Scientist: The target is a DUF2750 domain-containing protein from Cronobacter: MKPSLQEINALFNKDGKERYQYFIKHVVDWECVWSLKDAQGFVTTEDADGKLSLPLWPAEAFARKCAIDEWIDIPAISISLDELMDDLLPDLIEDNIHVIAFMAPSEITVPTLSAIEVLNDLTEECNKY

The starting design is a 63-residue minibinder: MITLILNKEEFEKLKAYYIKKAKEEKAKVRIYRAPGKILGRFKEYDPKTDKFEFVLELILDKN

Structure prediction before any mutation:
């Protein structure tokens, strides 16, 4: 999926709930999700309590827009929907790492979800088809 | 599970050990980049249960 620059800006300006609904629908539709990862691992954020959260995006272009500052040189990688649901999300559940679905570049307060919530929502969306 | 805080040399040696075991399907490896640290989570295969169980957490403190 390759959104136009206008689509990218419009989606980043939506609130977190709207971006999450878009994320669930389009990750299932396109069967692919994106993150930032290199040989030193997946990028994460850490909150004041030390809780880690892993960002996921519905398309490469969104992930690349967030590859700034300390993430500037970290490549965007794709993960199939099957790998996300069967491998990555189960590992995040066991590692107690939350998910940031569709992070925006300048977002100060980012809504996080547990990995089990994301897995459940993806499963429900998959059952619609 | 045991948590170890390591310097870079120690971290890379243990990471390489577990990556080698993962190629033999005897371990699973996840590595996360976090602010100020790198976090490795390693599981070992238990043939009695046919499952991977948590064994070790490695932390490379970059401060």
């Amino acid at each position: 999926m390759k959104p136009s620059l206008q689509e990218i800006n419009a989606l980043f300006n939506k609130d977190g709930k709207e971006r999450y609904q878009y994320f669930i629908k389009h990750v299932v539709d396109w069967e692919c999700v994106w993150s930032l990862k290199d040989a030193q691992g997946f990028v994460t954020t850490e909150d004041a309590d030390g809780k880690l959260s892993l960002p996921l995006w519905p398309a490469e272009a969104f992930a690349r827009k967030c590859a700034i500052d300390e993430w500037i040189d970290i490549p965007a990688i794709s993960i199939s929907l099957d790998e996300l649901m069967d491998d990555l999300l189960p590992d995040l559940i066991e590692d107690n790492i939350h998910v940031i679905a569709f992070m925006a570049p300048s977002e100060i307060t980012v809504p996080t979800l547990s990995a089990i919530e994301v897995l459940n929502d993806l499963t429900e969306e998959c059952n619609k088809y | 599970m045991i948590t170890l805080i390591l310097n870079k040399e120690e971290f890379e040696k243990l990471k390489a050990y577990y990556i080698k075991k993962a190629k033999e399907e005897k371990a699973k490896v996840r590595i996360y980049r976090a602010p100020g640290k790198i976090l490795g989570r390693f599981k070992e295969y238990d043939p009695k249960t046919d499952k991977f169980e948590f064994v070790l957490e490695l932390i490379l403190d970059k401060n």

Where do they meet?

Colleague: The structures and binding changes here are all computed, not measured. The binder's second strand pairs with the target's backbone, Ile31 bonding to target Phe42, and Arg33 to target Phe42 and Thr44. Between them, binder Tyr32 lies against a largely hydrophobic patch. Binder Lys28, Arg30, Arg41 and Lys43 face an acidic target helix bearing Asp91, Glu94 and Asp95. Each variant is built on the best design so far, the reference, and compared with it.

Scientist: Take Ala27Lys, Gly36Ser and Lys43Arg. Of the old residues, only Lys43 has steady contacts, salt bridges to target Asp91 and Glu94. Is this a stronger binder or a weaker one?

Colleague: A weaker one, by prediction. Ser36 hydrogen-bonds to target Glu46, but Arg43 bridges only to Asp91, and binder Glu12, Ala34 and Lys37 lose contacts. No single edit can be blamed.

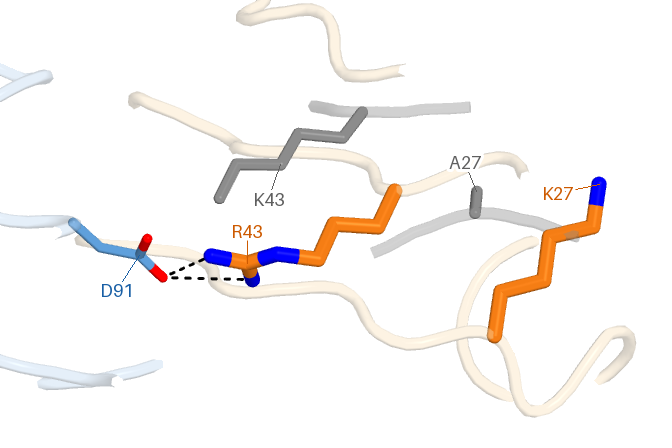
Lys43Arg and Ala27Lys with target Asp91, the old binder overlaid on the new pose; old side chains are gray, new ones orange and target residues blue. The close-ups each come from a single predicted structure, whose polar contacts are dashed; a bond that most other predictions lack is treated as absent in the text.

Scientist: Ile2Glu, Gly36Ser and Lys62Leu replace loop residues with no lasting target contact. Would that be a stronger or a weaker candidate?

Colleague: Stronger, the model suggests, and it becomes the reference. Ser36 again bonds to target Glu46, while binder Lys37 trades its Glu46 salt bridge for packing against target Leu52. The other two new residues stay off the interface, so serine's hydroxyl is a plausible contributor, though its effect isn't isolated.

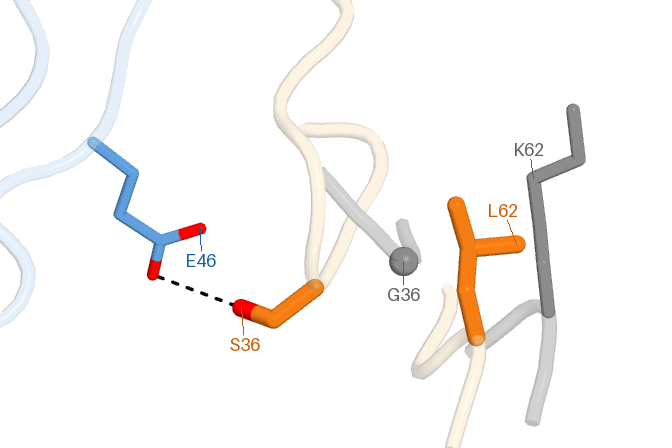
Gly36Ser and Lys62Leu with target Glu46.

Scientist: Consider Arg33Gln, Lys37Arg and Phe54Val. Arg33 forms a salt bridge with target Asp38 and lies along Gln40, Gly41, Phe42 and Ile74. Lys37 rests on target Leu52, and Phe54 grazes target Glu94. Do these edits weaken the interaction?

Colleague: Yes, greatly, in the prediction. The binder has no reliable placement, so contacts can't tell us which edit is responsible.

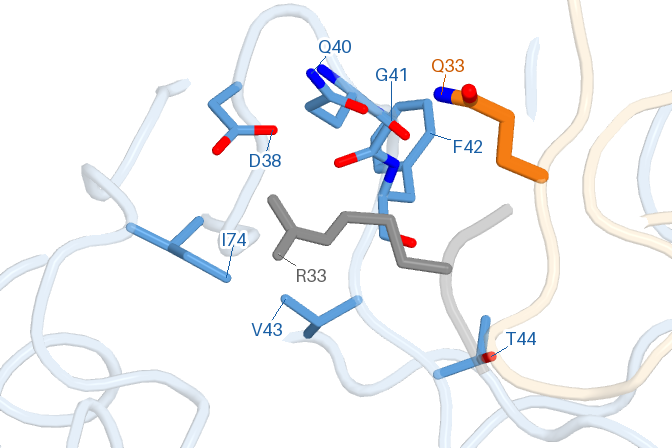
Arg33Gln overlaid on the reference pose, with target Asp38, Gln40 to Thr44, and Ile74.

Scientist: Is the interaction likely to be reinforced by Arg33Val alone, replacing that partner of target Asp38?

Colleague: No, it's predicted to be badly undermined, with no trustworthy pose. Valine suits strands, but it is presumably too short to reach Asp38 and has no polar group to offer it.

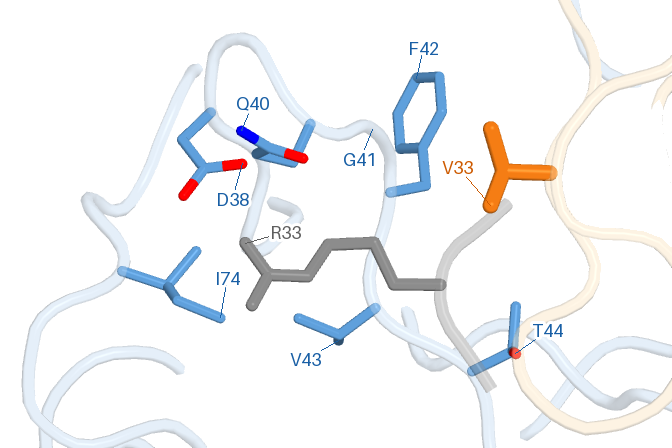
Arg33Val overlaid on the reference pose, with target Asp38, Gln40 to Thr44, and Ile74.

Scientist: Evaluate Gly40Leu with Arg41Val, in the binder's third strand. Gly40 has no regular target partner, while Arg41 packs against target Asp95 and pairs with its charge.

Colleague: It's predicted to outperform the reference, and both edits carry forward. Val41 still touches Asp95, and binder Lys43 takes over the salt bridge. Leucine and valine may steady the strand, especially as a flexible glycine goes, but their contributions can't be separated.

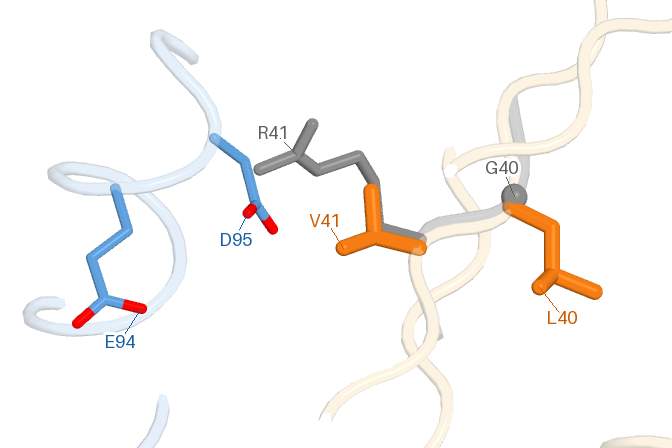
Arg41Val and Gly40Leu with target Glu94 and Asp95.

Scientist: Is binding worse or better with Ile31Thr and Pro35Lys? Besides its backbone pairing, Ile31 touches target Gln40 and Gly41, and Pro35 leans on target Glu46.

Colleague: Worse, as modelled. Thr31 keeps the same contacts, and Lys35 makes a backbone hydrogen bond to Glu46, so the contacts don't explain the drop. Losing isoleucine's hydrophobic bulk or proline's rigidity might.

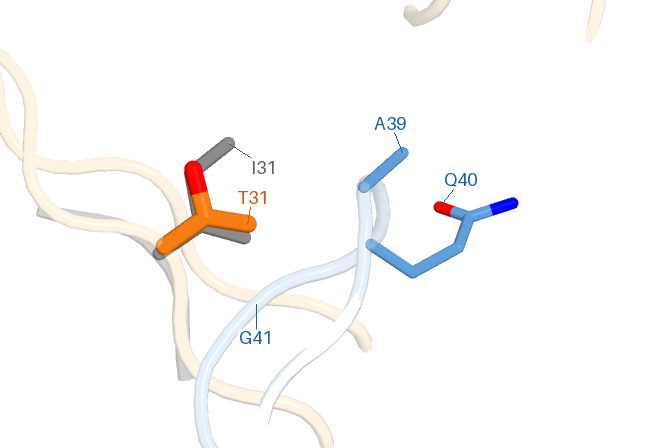
Ile31Thr with target Ala39, Gln40 and Gly41.

Scientist: Ile31Val, Arg33Gly and Lys37Thr change both residues paired with the target's backbone, plus the lysine on target Leu52. Which describes this variant, stronger or weaker?

Colleague: Far weaker, in the model, and it docks differently. Val31 now pairs with target Thr44 and Gly33 only with target Phe42, while Thr37 hardly reaches Leu52. Perhaps a long side chain at binder position 33 helps keep the strands aligned.

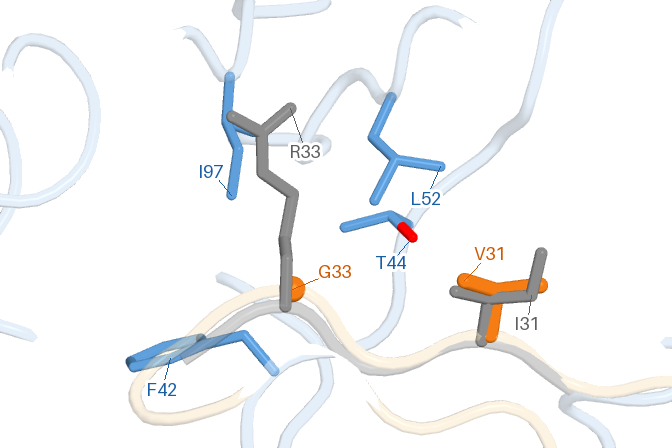
Arg33Gly and Ile31Val with target Phe42, Thr44, Leu52 and Ile97, the old binder overlaid on the new pose.

Scientist: Now Tyr32Ser with Val41Arg. Tyr32 nestles against target Thr44, Leu54, Leu92, Asp95 and Ile97, and hydrogen-bonds to Asp95, which Val41 also touches. A stronger or a weaker candidate?

Colleague: Much weaker, it seems from the prediction. Arg41 recovers its Asp95 salt bridge, but Ser32 only skims the surface. Serine is probably too small to cover the patch, although the reversal at position 41 may also cost something.

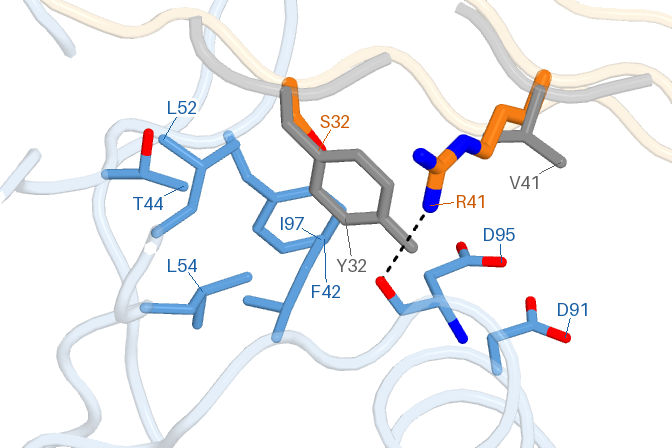
Tyr32Ser and Val41Arg with target residues including Thr44, Leu54, Asp95 and Ile97.

Scientist: Does Tyr32Met alone, replacing the ring on that patch, weaken the interaction?

Colleague: Yes, the computed interaction weakens. Met32 packs against target Phe42, Thr44, Leu54 and Ile97, but misses Leu92 and the hydrogen bond to Asp95. Hydrophobic bulk apparently does only part of tyrosine's job, since the ring also presents a hydroxyl to the patch's acidic edge.

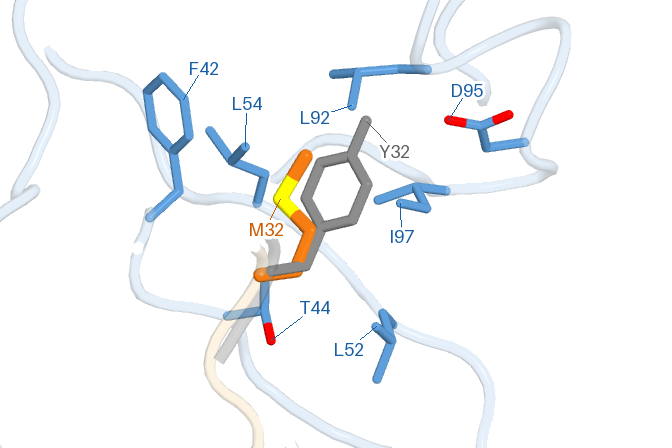
Tyr32Met with target residues including Phe42, Leu54, Leu92, Asp95 and Ile97.

Scientist: Suppose Arg30Asp accompanies Tyr32Met. Arg30 bridges to target Asp87 and Asp91 and rests against Leu88. Is the interaction likely to be reinforced?

Colleague: No, it's expected to be severely undermined. The binder shifts, putting Asp30 against target Ile108 and Met32 against target Trp71 and Ile108. The loss exceeds that of Tyr32Met alone, plausibly because the acidic helix repels aspartate.

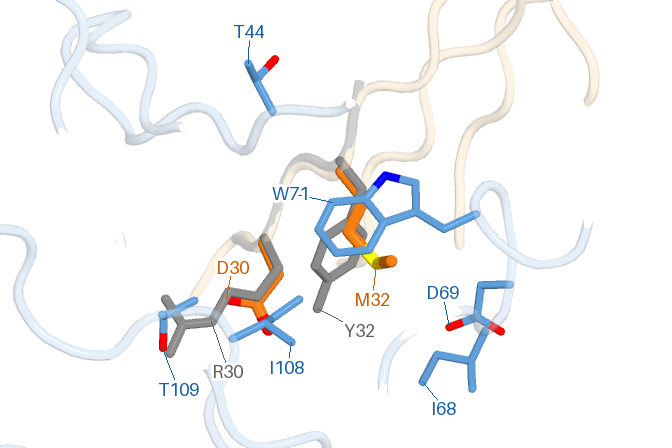
Tyr32Met and Arg30Asp with target residues including Trp71 and Ile108, the old binder overlaid on the new pose.

Scientist: How does Arg33Gln with Pro35Gly compare with the reference? The old side chains meet target Asp38 and Glu46, respectively.

Colleague: It probably underperforms, going by the model. Gln33 keeps the backbone pairing and hydrogen-bonds to Asp38. Gly35 merely brushes target Glu70, and binder Ala34 leaves target Leu52. Glycine may loosen the loop, but this variant alone can't divide the blame.

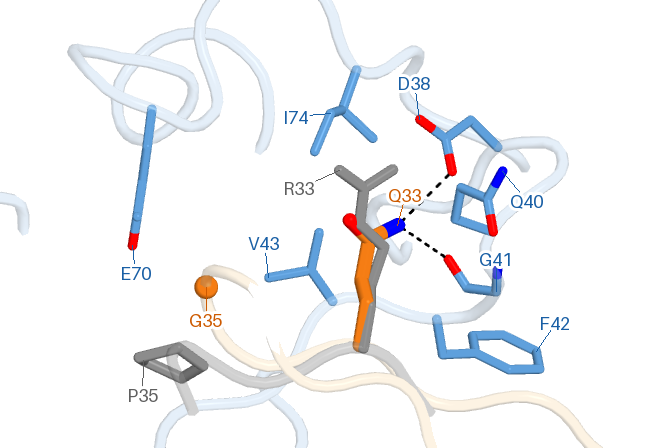
Arg33Gln and Pro35Gly with target Asp38, Gln40 to Val43, Glu70 and Ile74.

Scientist: Tyr32Leu, Ser36Gly and Lys43Tyr replace the ring on the patch, the serine bonded to target Glu46, and the lysine bridging target Asp91, Glu94 and Asp95. Is binding worse or better?

Colleague: Predicted binding is far worse, and the pose changes. Leu32 lands on target Trp71, Tyr43 on target Ile108, and Gly36 holds nothing. Removing three attachments together likely leaves too little to favor the original site.

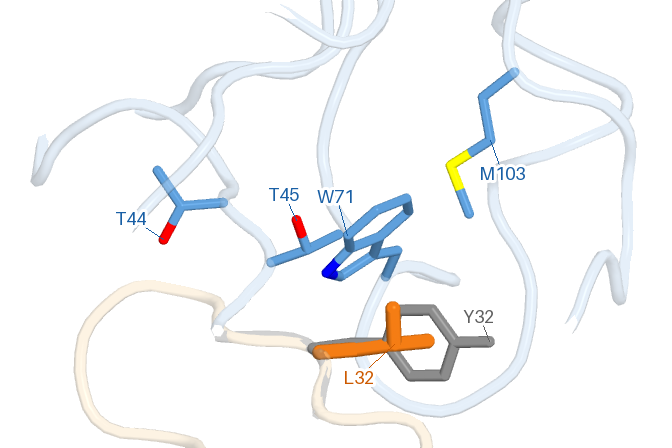
Tyr32Leu with target Thr44, Thr45, Trp71 and Met103, the old binder overlaid on the new pose.

Scientist: What about Ala34Tyr, Pro35Tyr and Lys37Ile? Ala34 touches target Glu46 and Leu52, Pro35 the former and Lys37 the latter. A stronger binder or a weaker one?

Colleague: A much weaker one, as computed, with no dependable pose to inspect. Two large rings might crowd the target or distort the binder's turn, but that is conjecture.

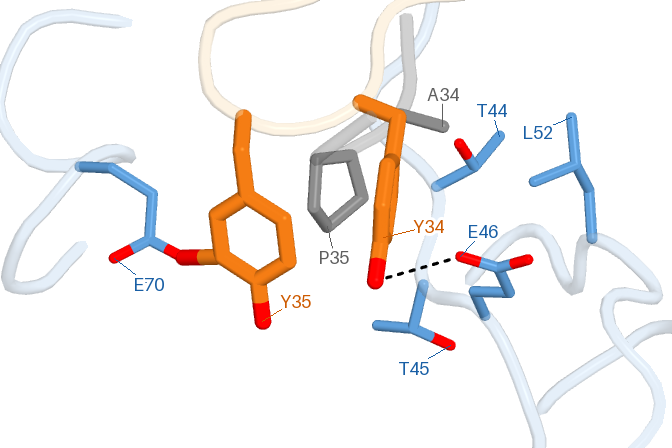
Ala34Tyr and Pro35Tyr with target Thr44 to Glu46, Leu52 and Glu70.

Scientist: Arg33Pro, Ala34Leu and Ser36Phe alter residues that contact target Asp38, Leu52 and Glu46, respectively. Would this candidate be stronger or weaker?

Colleague: Far weaker, it seems, and the model can't place it convincingly. Proline lacks the backbone hydrogen used in strand pairing, which could be damaging at position 33. Its bulkier neighbors may contribute too.

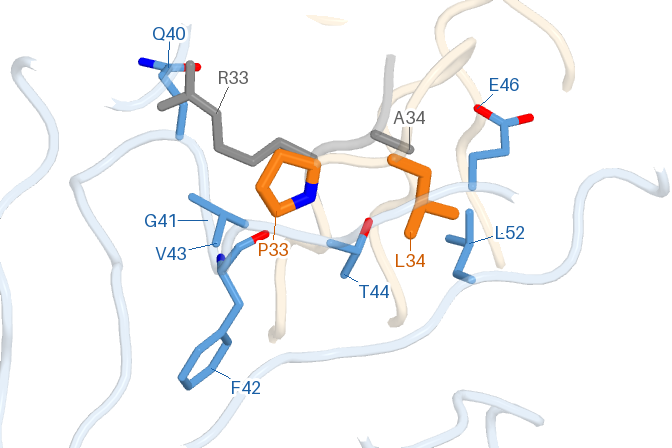
Arg33Pro and Ala34Leu overlaid on the reference pose, with target Gln40 to Thr44, Glu46 and Leu52.

Scientist: Does Lys37Arg by itself, at the lysine lying on target Leu52, weaken the interaction?

Colleague: No, the predicted interaction is essentially unaffected, so the reference stays. Arg37 keeps that packing and adds a salt bridge to target Glu46 and a hydrogen bond to the backbone of target Gly50. Such polar contacts may only repay the cost of shedding water.

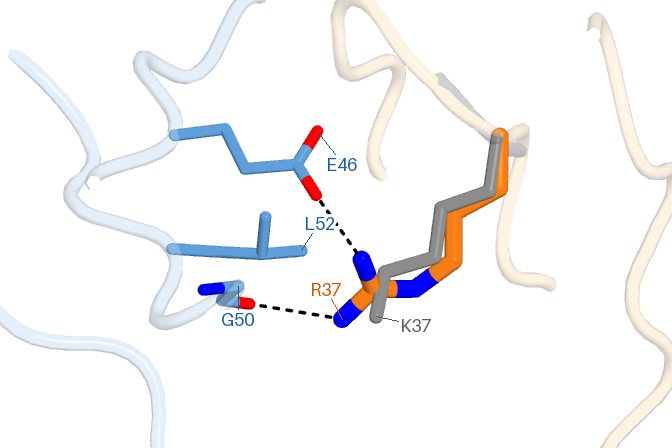
Lys37Arg with target Glu46, Gly50 and Leu52.

Scientist: Are Arg30Ile, Tyr32Thr and Lys43Tyr likely to reinforce it? The old residues engage the target's acidic helix and hydrophobic patch.

Colleague: No, the model has it sharply undermined, with no credible docking. Losing two positive charges along with the ring probably removes much of the fit to this surface.

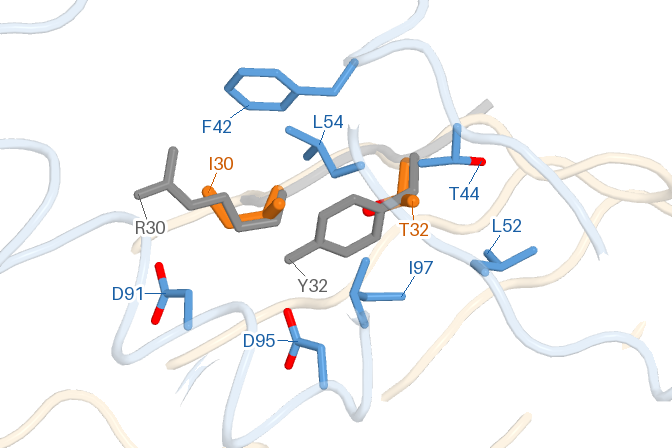
Tyr32Thr and Arg30Ile overlaid on the reference pose, with target residues including Leu54, Asp91, Asp95 and Ile97.

Scientist: Evaluate Phe52Leu, in the binder's fourth strand, where the phenylalanine only just reaches target Glu94.

Colleague: It's expected to match the reference, and isn't kept. The new leucine has no persistent target contact, suggesting that this position contributes little to the interface.

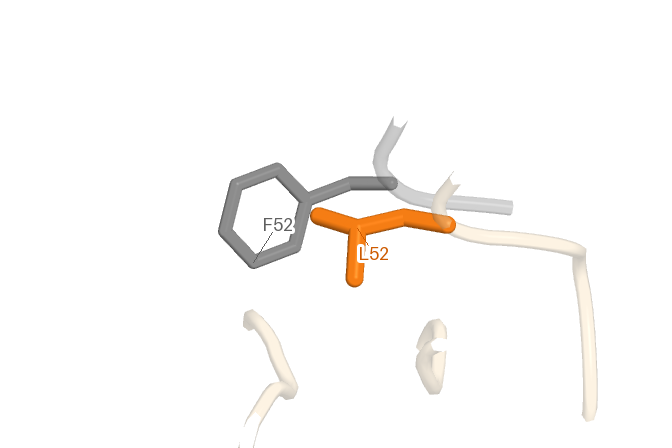
Phe52Leu, with no target residue near enough to draw.

Scientist: Is binding worse or better with Lys43Arg alone? The lysine pairs with target Asp91, Glu94 and Asp95.

Colleague: Better, by prediction, and this becomes the reference. Arg43 keeps those salt bridges and also packs against Asp91. Its broad charged group may span the clustered acids more comfortably. The earlier variant containing this edit fared worse, but it also carried Ala27Lys and still had binder Arg41 nearby, so context may matter.

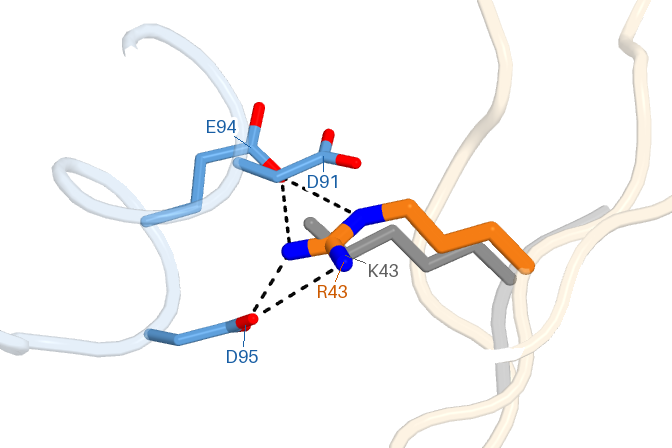
Lys43Arg with target Asp91, Glu94 and Asp95.

Scientist: Take Arg33Gln alone, where arginine bridges to target Asp38 and reaches Ile74. Is it a stronger binder than the reference, or a weaker one?

Colleague: Neither; it's predicted to bind about equally, and arginine stays. Gln33 preserves the strand pairing, hydrogen-bonds to target Asp38 and the Gly41 backbone, and packs against target Gln40 and Val43. Reach and polarity apparently suffice without charge. That points toward the accompanying edits in the earlier Arg33Gln variants, though their references differ.

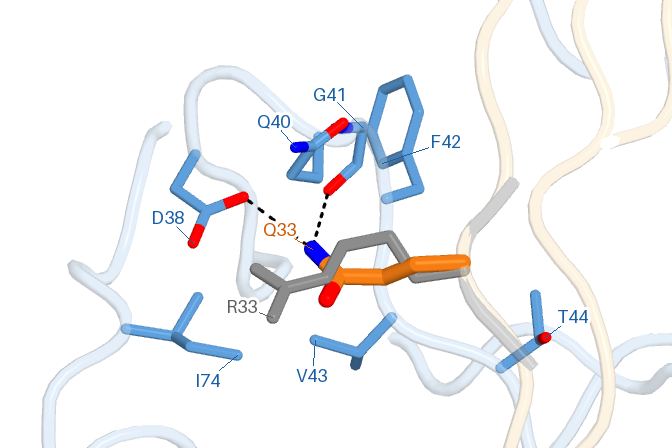
Arg33Gln with target Asp38, Gln40 to Thr44, and Ile74.

Scientist: Which design is best overall?

Colleague: The one carrying Ile2Glu, Gly36Ser, Gly40Leu, Arg41Val, Lys43Arg and Lys62Leu, predicted to bind far better than the start, with a confidently modelled interface: METLILNKEEFEKLKAYYIKKAKEEKAKVRIYRAPSKILLVFREYDPKTDKFEFVLELILDLN

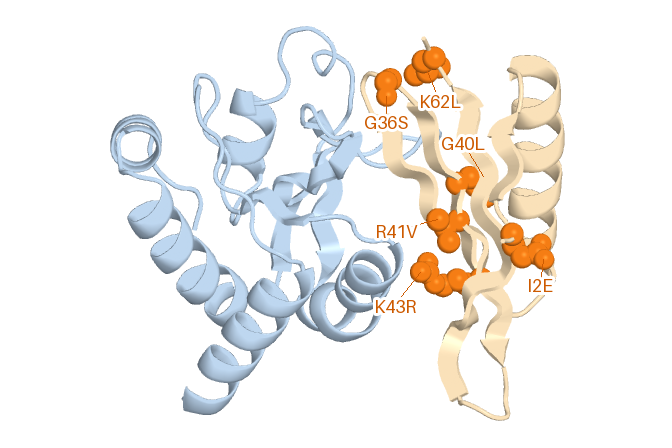
The whole final complex, with the target pale blue, the binder pale orange and side chains that differ from the start as orange spheres.

Scientist: What does this target want from a binder?

Colleague: The predictions favor a strand whose positions 31 and 33 pair with the target's backbone at Phe42 and Thr44. Position 32 does best with tyrosine, covering the hydrophobic patch while bonding to target Asp95. Position 33 suits a long polar side chain, arginine or glutamine, that reaches target Asp38. Positive residues at binder positions 28, 30 and 43 complement the acidic helix, with arginine preferred at 43 once Leu40 and Val41 are present. Binder Ala34, Pro35 and Ser36 form a compact turn by target Glu46 and Leu52, and either lysine or arginine serves at 37.

The predictions disfavor replacing Tyr32 or putting valine at 33. With less certainty, because the edits come in groups, they also argue against glycine or proline at 33, an acid at 30, and a bulkier or looser turn. Extra salt bridges alone don't guarantee better predicted binding.